# An antibody Fv against a YcgL domain-containing protein

The binder covers a mixed surface on a YcgL domain-containing protein from Actinomycetes: a helix rich in charged residues, neighbouring strands that expose tyrosine and valine, and short helical turns nearer the N-terminus. All structures and outcomes here are computed predictions, and none has been checked at the bench.

Target sequence: MSADYEVEYPASLDGYELETEAKGYLVDLVVRSGPRRWNLTVYDPTRLSQEVADELRISGYFALPNLLVVPEVTRDAIATALNALAATDFADLD

Starting Fv: VH: QVQLVQSGAEVKKPGASVKVSCKAFGYTLTDSSIHWVRQAPGQGLEWVGWIRINTGRTNYAQKFQGRVTMTRDTSISTAYMELSRLRSDDTAVYYCARDRVRDDALIIWGQGTMVTVSS VL: DIQMTQSPSSVSASVGDRVTIACRASESVDSYLNWYQQRPGKAPQLLIYAASTLQSGVPSRFSGSGSGTDFTLTINSLQPEDFATYYCQQSGRVPFTFGGGTKLEIK

Structure prediction before any mutation:
């Protein structure tokens, strides 16, 4: 039922988990399930709001593959979200 | 038009405090982080700290820990930096700057506030 | 703290020259490396973020490269408006330290 997967956290996260939570985003989160591989960009809601507003003002659009929104950018919140995605075999990722 | 406008120049004596304001125009302050960067005359840039506006969380460079306080008043779209126990080597232009997400690069800068500390 | 070392501290060059400025971090910052230009009497302006991505409106004669600890800003075919001071800054870990700057002067 639930797909097996592995997560590669960016090396910059090791030892800086509280700083990452404070920053409210994490780029280059890699998820692998068998031969499939996804690069995710993770946000908390407020930092996503900033990015959307800025990109719309600057470029007129915001488009990002494999967006993940979590309540707080922590290992635990990310793991919880990835487990939920695995339950549907990562159907929401491309 | 997105901009940051800072309070005017200050002249202070050693031991005093200074509070510099940074007012945001053209965007929603609560969705951003504000960084403070200083530059002593003829010198390079020095990162002082930052504040995540929506939560009030701060990080300060160790050199300033215990002497700097960064705050905000979202009702008037304004961030503040207060530096206490001033000494002559705190003489500098103090900039506020707004970051962009995913790299924290400083995309929008205030005009700078000269703070002169002299006896 | 991550120390950022820029070299050279100053360079003299002529309009049309190619200039390369180096920035080294004391530990890896991945691609969290930004470049700024500061003209005399003005606030700094962002040129490059994420090591190699040009900020909107920055001329294509500017380019950035590198990752980890070693980074380079290159200016091809210098123009009169490029004579300024350039700073690198890492944004991977607090405090977000700057390099010492490189002053680019007209020869």
């Amino acid at each position: 039922m639930s797909a097996d997967y592995e997560v590669e956290y960016p090396a910059s996260l090791d030892g800086y988990e509280l700083e990452t939570e404070a920053k409210g985003y994490l780029v280059d989160l890699v998820v692998r399930s068998g031969p499939r591989r996804w690069n995710l960009t993770v946000y908390d809601p407020t930092r996503l709001s900033q990015e959307v507003a800025d990109e719309l003002r600057i470029s007129g659009y915001f488009a990002l593959p494999n967006l993940l929104v979590v309540p707080e950018v922590t290992r635990d919140a990310i793991a919880t979200a990835l487990n939920a995605l695995a339950a549907t075999d990562f159907a929401d990722l491309d | 038009q997105v901009q940051l406008v800072q309070s005017g120049a200050e002249v202070k004596k050693p031991g005093a405090s200074v509070k510099v304001s940074c007012k945001a125009f053209g965007y929603t302050l609560t969705d951003s982080s504000i960084h403070w960067v200083r530059q002593a005359p003829g010198q390079g840039l020095e990162w002082v700290g930052w504040i995540r506006i929506n939560t009030g969380r701060t990080n300060y460079a160790q050199k300033f820990q215990g002497r700097v306080t960064m705050t905000r008043d979202t009702s008037i779209s304004t961030a503040y930096m207060e530096l206490s126990r001033l000494r002559s080597d705190d003489t500098a232009v103090y900039y506020c700057a707004r970051d962009r997400v995913r790299d924290d690069a400083l995309i929008i800068w205030g005009q700078g506030t000269m703070v002169t500390v002299s006896s | 703290d991550i120390q950022m070392t820029q070299s050279p501290s100053s360079v003299s060059a002529s309009v049309g020259d190619r200039v390369t400025i180096a920035c080294r971090a004391s530990e890896s910052v991945d691609s969290y490396l930004n470049w700024y230009q500061q003209r005399p009497g003005k606030a700094p302006q962002l040129l490059i973020y994420a090591a190699s991505t040009l900020q909107s409106g920055v001329p294509s004669r500017f380019s950035g490269s590198g990752s980890g600890t070693d980074f380079t800003l290159t200016i091809n075919s210098l123009q009169p408006e490029d004579f300024a001071t350039y700073y690198c800054q890492q944004s991977g870990r607090v405090p977000f330290t700057f390099g010492g700057g490189t002053k680019l002067e007209i020869k």

Binder residues carry H: or L: for the heavy or light chain, and target residues have no prefix. Numbering runs sequentially along each chain, not by an antibody scheme. Each round is built on and compared with the parent sequence, the best design so far.

## CDR-H2 and the CDR-L3 edge

Round 1 makes H:Arg57→Lys, where the arginine rests against Ala22. The swap is predicted to impair binding. No reliable pose emerges, but since the charge is kept, arginine's reach or flat guanidinium group may matter.

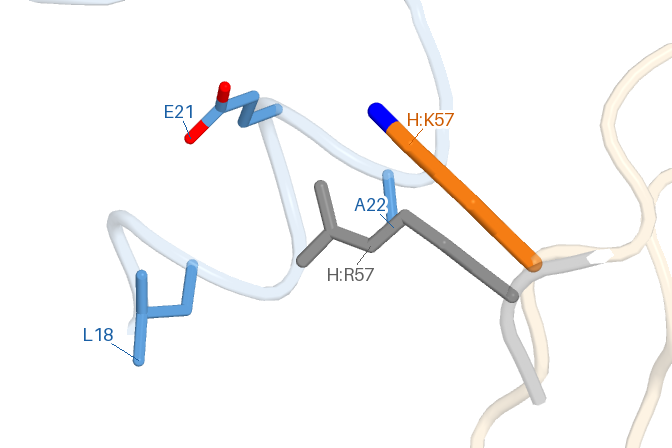
H:Arg57→Lys near Leu18, Glu21 and Ala22, with the old side chain gray, the new one orange and target residues blue. Only one of the repeated predictions is pictured each time, with dashes for its possible hydrogen bonds; the text goes by what most predictions agree on, which may be fewer bonds.

Round 2 combines H:Arg52→Asn + H:Arg100→Tyr. H:Arg52 forms a salt bridge with Asp44, hydrogen-bonds to the Ala22 backbone and lies against Arg47, while H:Arg100 in CDR-H3 pairs with Glu55. Together the swaps are predicted to impair binding, and the pose is uncertain. Removing two partners for target acids is a plausible cause.

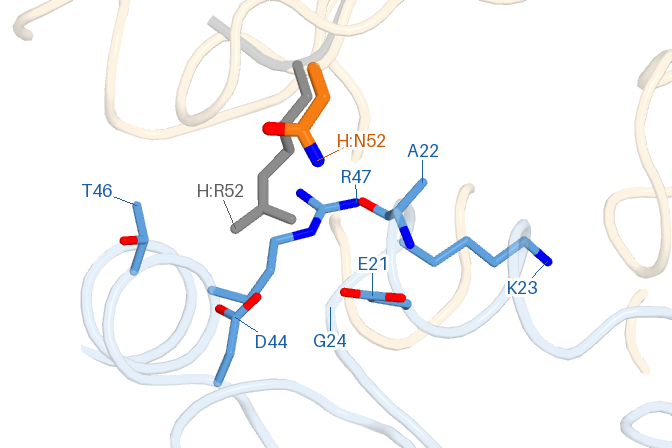
H:Arg52→Asn, overlaid on the parent pose, near Ala22, Asp44 and Arg47.

In round 3, L:Ser91→Asp + L:Arg93→Met replaces a serine whose backbone bonds to Lys23 and an arginine that touches and hydrogen-bonds to Tyr16. The prediction is impaired binding, without a dependable pose. Methionine's poor hydrogen bonding or the added acid could be responsible.

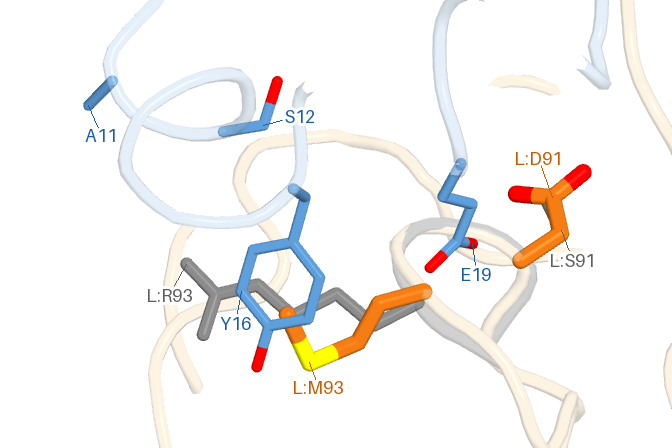
L:Ser91→Asp + L:Arg93→Met, overlaid on the parent pose, near Ser12, Tyr16 and Glu19.

## CDR-H3 and neighbouring CDR-H1

Round 4 tries H:Asp104→Phe. This aspartate bridges Lys23 and Arg47 and hydrogen-bonds to Tyr25. Phenylalanine is predicted to impair binding. Its placement is unresolved, but a neutral ring probably leaves this basic patch without a needed countercharge.

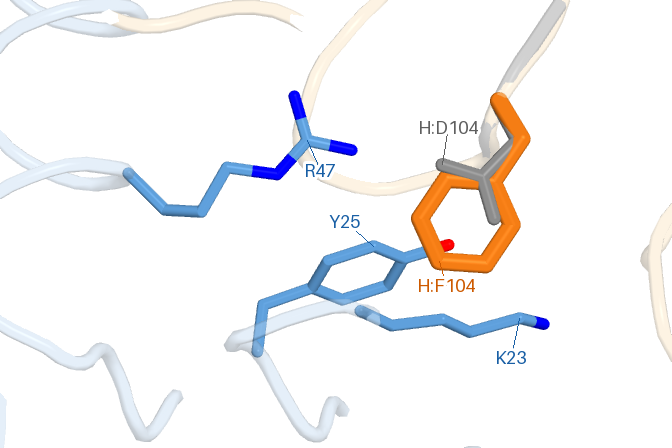
H:Asp104→Phe, overlaid on the parent pose, with Lys23, Tyr25 and Arg47.

Round 5, H:Val101→Trp, changes a residue nestled among Tyr25, Tyr43, Arg47, Gln50 and Glu51. It is predicted to impair binding and gives no trustworthy pose. The indole is likely too large for this niche between strands and helix.

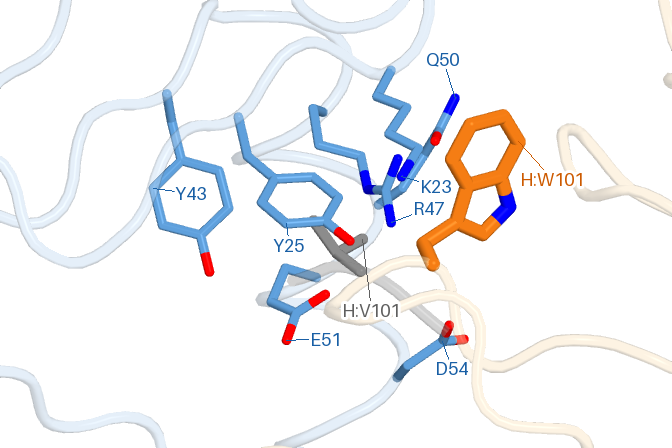
H:Val101→Trp among Tyr25, Tyr43, Arg47, Gln50 and Glu51.

Round 6 pairs H:Asp31→Arg + L:Asp30→Tyr. The heavy-chain aspartate hydrogen-bonds to Ser49 and leans on Gln50, while the light-chain one only grazes Ser12. Binding is predicted to suffer, and the complex is poorly defined. Disturbed helix contacts may contribute, though neither swap is isolated.

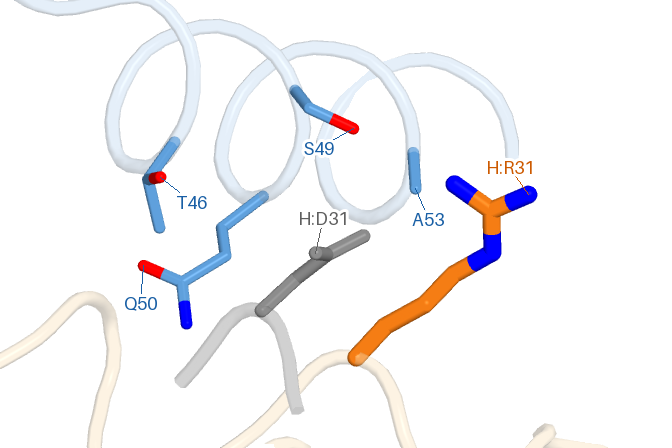
H:Asp31→Arg beside Thr46, Ser49 and Gln50.

Round 7 introduces H:Arg57→Phe + H:Asp99→Leu. The arginine touches Ala22, and the aspartate pairs with Arg47 and hydrogen-bonds to Gln50. The combination is predicted to impair binding. New contacts cannot be assigned, but leucine's inability to form that salt bridge is a possible reason.

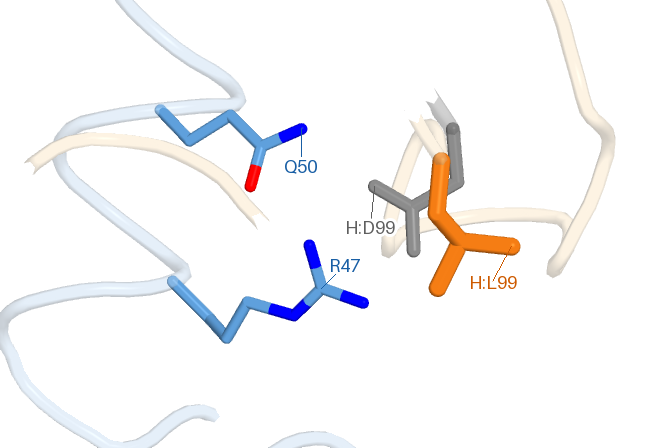
H:Asp99→Leu, overlaid on the parent pose, with Arg47 and Gln50.

In round 8, H:Ser32→Ala alters a residue that just brushes Gln50. Predicted binding is essentially unchanged, so the starting Fv remains the parent sequence. Alanine brushes Gln50 too, suggesting that the hydroxyl adds little. Elsewhere, H:Asp31 settles against Ser49 and L:Arg93 loses its hydrogen bond to Tyr16.

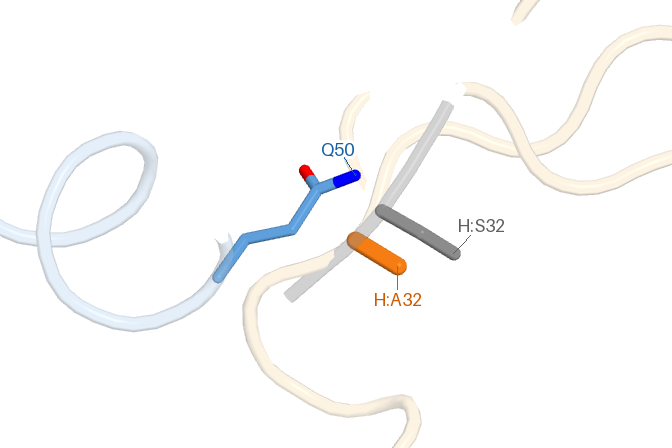
H:Ser32→Ala next to Gln50.

## CDR-L3 and CDR-H1 around Lys23

Round 9 makes L:Gly92→Phe, where the glycine backbone hydrogen-bonds to Lys23. This is predicted to improve binding and joins the parent sequence. The bond persists and the ring reaches Ser12, plausibly covering surface that glycine leaves open.

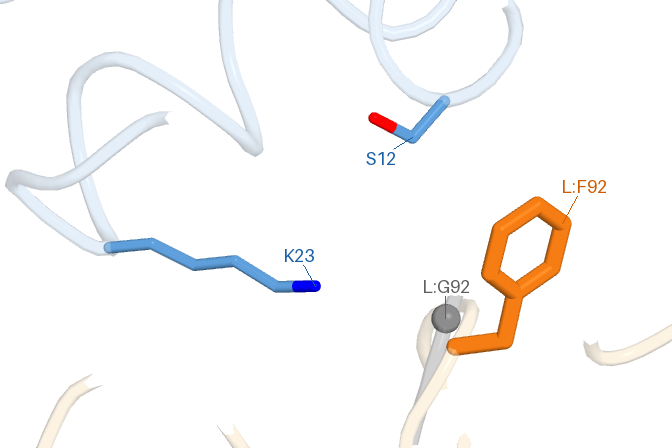
L:Gly92→Phe with Ser12 and Lys23.

Round 10 applies H:Asp31→Ser to the residue contacting Ser49 and Gln50. The swap is predicted to impair binding severely, and no convincing pose results. Serine may lack the reach or charge needed along this helix.

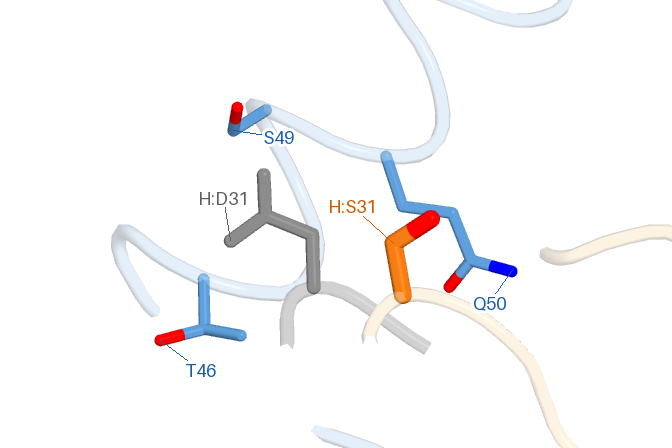
H:Asp31→Ser beside Thr46, Ser49 and Gln50.

Round 11, H:Ser33→Ile, replaces a hydrogen-bond partner of Arg47. Binding is predicted to improve, and the swap is carried forward. Isoleucine lies against both Lys23 and Arg47, probably using their long hydrocarbon stems as a nonpolar surface. This apparently outweighs the loss of H:Arg57's contact with Glu21 and of the Lys23 contacts made by L:Phe92 and L:Phe96.

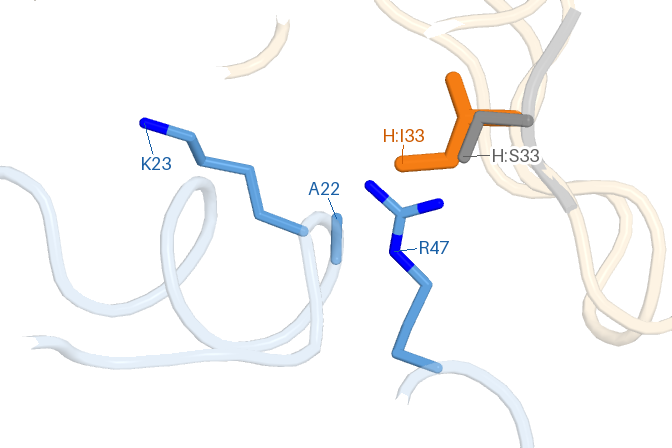
H:Ser33→Ile with Ala22, Lys23 and Arg47.

Round 12 tries L:Phe92→Leu at the ring resting on Ser12. Predicted binding holds about level, and phenylalanine stays. Leucine gives up Ser12 but restores the backbone bond to Lys23, so this particular ring contact seems dispensable.

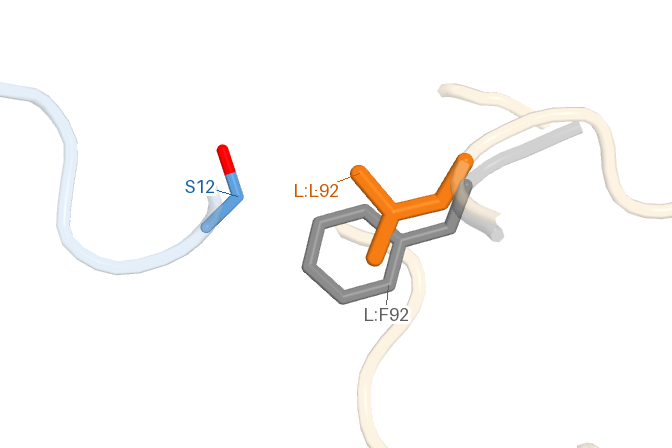
L:Phe92→Leu beside Ser12.

## The heavy chain across the helix and strands

Round 13 combines H:Asp31→Ser + H:Arg52→Lys. The aspartate contacts Ser49 and Gln50, and the arginine engages Ala22, Asp44, Thr46 and Arg47. The pair is predicted to impair binding sharply. Serine keeps Gln50 but not the Ser49 bond, while lysine keeps only Ala22 and Asp44. Given round 10, the serine alone could account for the drop.

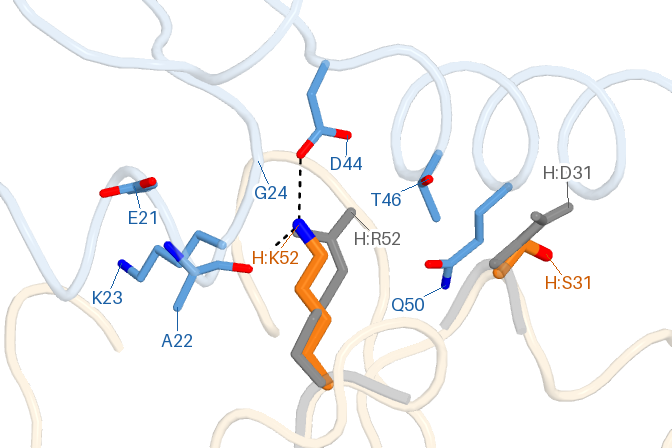
H:Asp31→Ser + H:Arg52→Lys near Ala22, Asp44, Thr46 and Gln50.

In round 14, H:Tyr27→Gly removes a side chain with no persistent target contact. Little change in binding is predicted, and the swap is not kept. Glycine makes no lasting contact either. H:Val2 loses the target's Arg57 and H:Arg102 loses Thr41, suggesting that both contacts are minor.

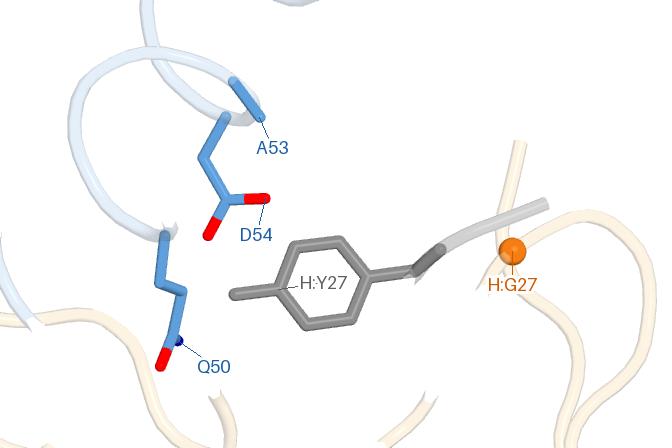
H:Tyr27→Gly with target residues Gln50, Ala53 and Asp54.

Round 15 makes H:Ser32→Arg + H:Asp104→Ser. The serine skims Arg47 and Gln50, while the aspartate engages Lys23, Tyr25 and Arg47. These swaps are predicted to impair binding greatly, leaving the pose undetermined. Adding a positive charge while removing an acid probably makes this basic patch repulsive.

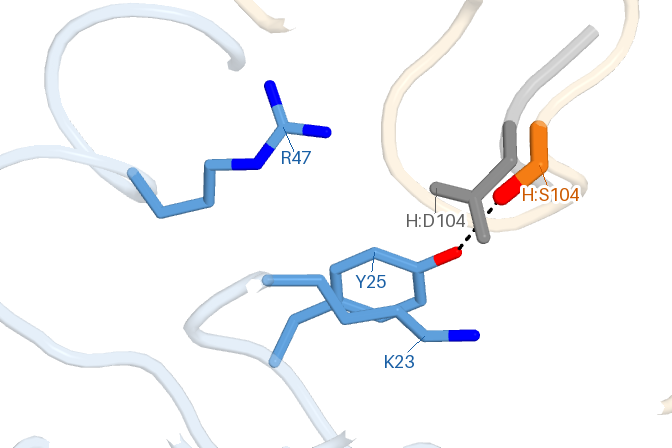
H:Asp104→Ser with Lys23, Tyr25 and Arg47.

Round 16 pairs H:Asn54→Asp + H:Asp103→Tyr. The asparagine hydrogen-bonds to Thr46, and the aspartate lightly contacts Tyr25. The pair is predicted to improve binding greatly, and both swaps enter the parent sequence. H:Asp54 keeps the Thr46 bond, while H:Tyr103 lies on Val27 and bonds to Tyr25 through its own backbone.

Elsewhere, the H:Asp31 backbone bonds to Arg47, L:Tyr32 meets Ser12 and L:Phe92 reaches Ala11. The losses include H:Asp104's salt bridge to Arg47 and H:Arg52's bond to Thr46. Better coverage of the strand or a charged partner for Thr46 may explain the gain, but their shares cannot be separated.

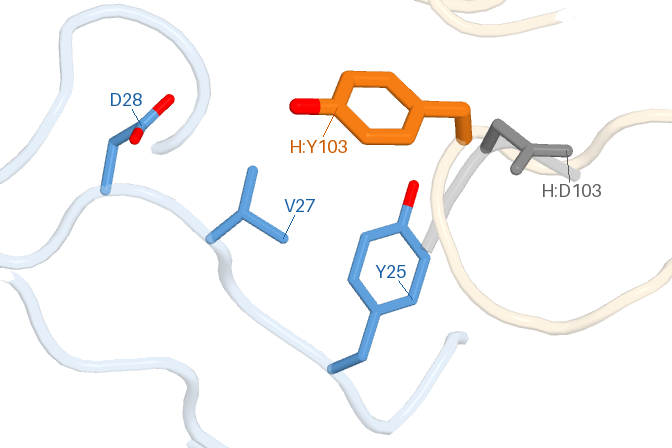
H:Asp103→Tyr near Tyr25, Val27 and Asp28.

Round 17 places H:Val101→Tyr in the niche lined by Tyr25, Tyr43, Arg47, Gln50 and Glu51. It is predicted to impair binding strongly and is dropped. The tyrosine lies along Gln50, Glu51, Asp54 and Glu55, hydrogen-bonding to the last, but leaves Arg47 and both target tyrosines. As with tryptophan, the ring seems too bulky for valine's place.

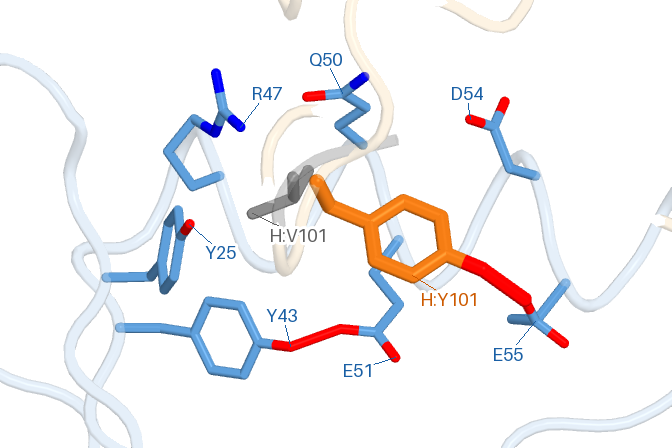
H:Val101→Tyr with Tyr25, Tyr43, Arg47, Glu51 and Glu55.

## The assembled interface

The best design comes from round 16 and carries H:Ser33→Ile + H:Asn54→Asp + H:Asp103→Tyr + L:Gly92→Phe. It is predicted to bind far better than the starting Fv, with a confidently modelled interface.

Final Fv: VH: QVQLVQSGAEVKKPGASVKVSCKAFGYTLTDSIIHWVRQAPGQGLEWVGWIRIDTGRTNYAQKFQGRVTMTRDTSISTAYMELSRLRSDDTAVYYCARDRVRYDALIIWGQGTMVTVSS VL: DIQMTQSPSSVSASVGDRVTIACRASESVDSYLNWYQQRPGKAPQLLIYAASTLQSGVPSRFSGSGSGTDFTLTINSLQPEDFATYYCQQSFRVPFTFGGGTKLEIK

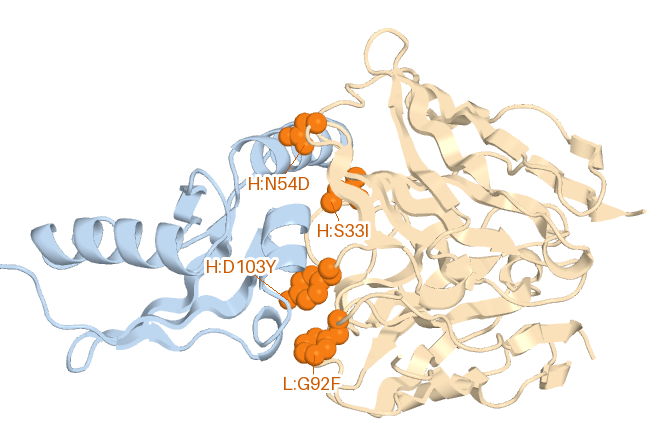
The final complex, with the target pale blue, the binder pale orange and side chains changed from the start as orange spheres.

The predictions favor an interface centred on CDR-H3, with a compact hydrophobic residue, H:Val101, between the target's tyrosines and its helix. Complementary charges surround it: H:Asp99 and H:Asp104 face Arg47 and Lys23, while H:Arg52, H:Arg98, H:Arg100 and H:Arg102 meet target acids. Of these, only H:Asp104 is probed by a single swap. Toward the rim, the predictions favor keeping H:Asp31 on the helix and H:Arg57 against Ala22.

Predicted gains come with added packing around this core: isoleucine at H:33, phenylalanine or the comparable leucine at L:92, and tyrosine at H:103 together with aspartate at H:54. The swaps to avoid are large aromatics at H:101, serine at H:31, lysine at H:57 and those that strip acids from the Lys23 and Arg47 patch.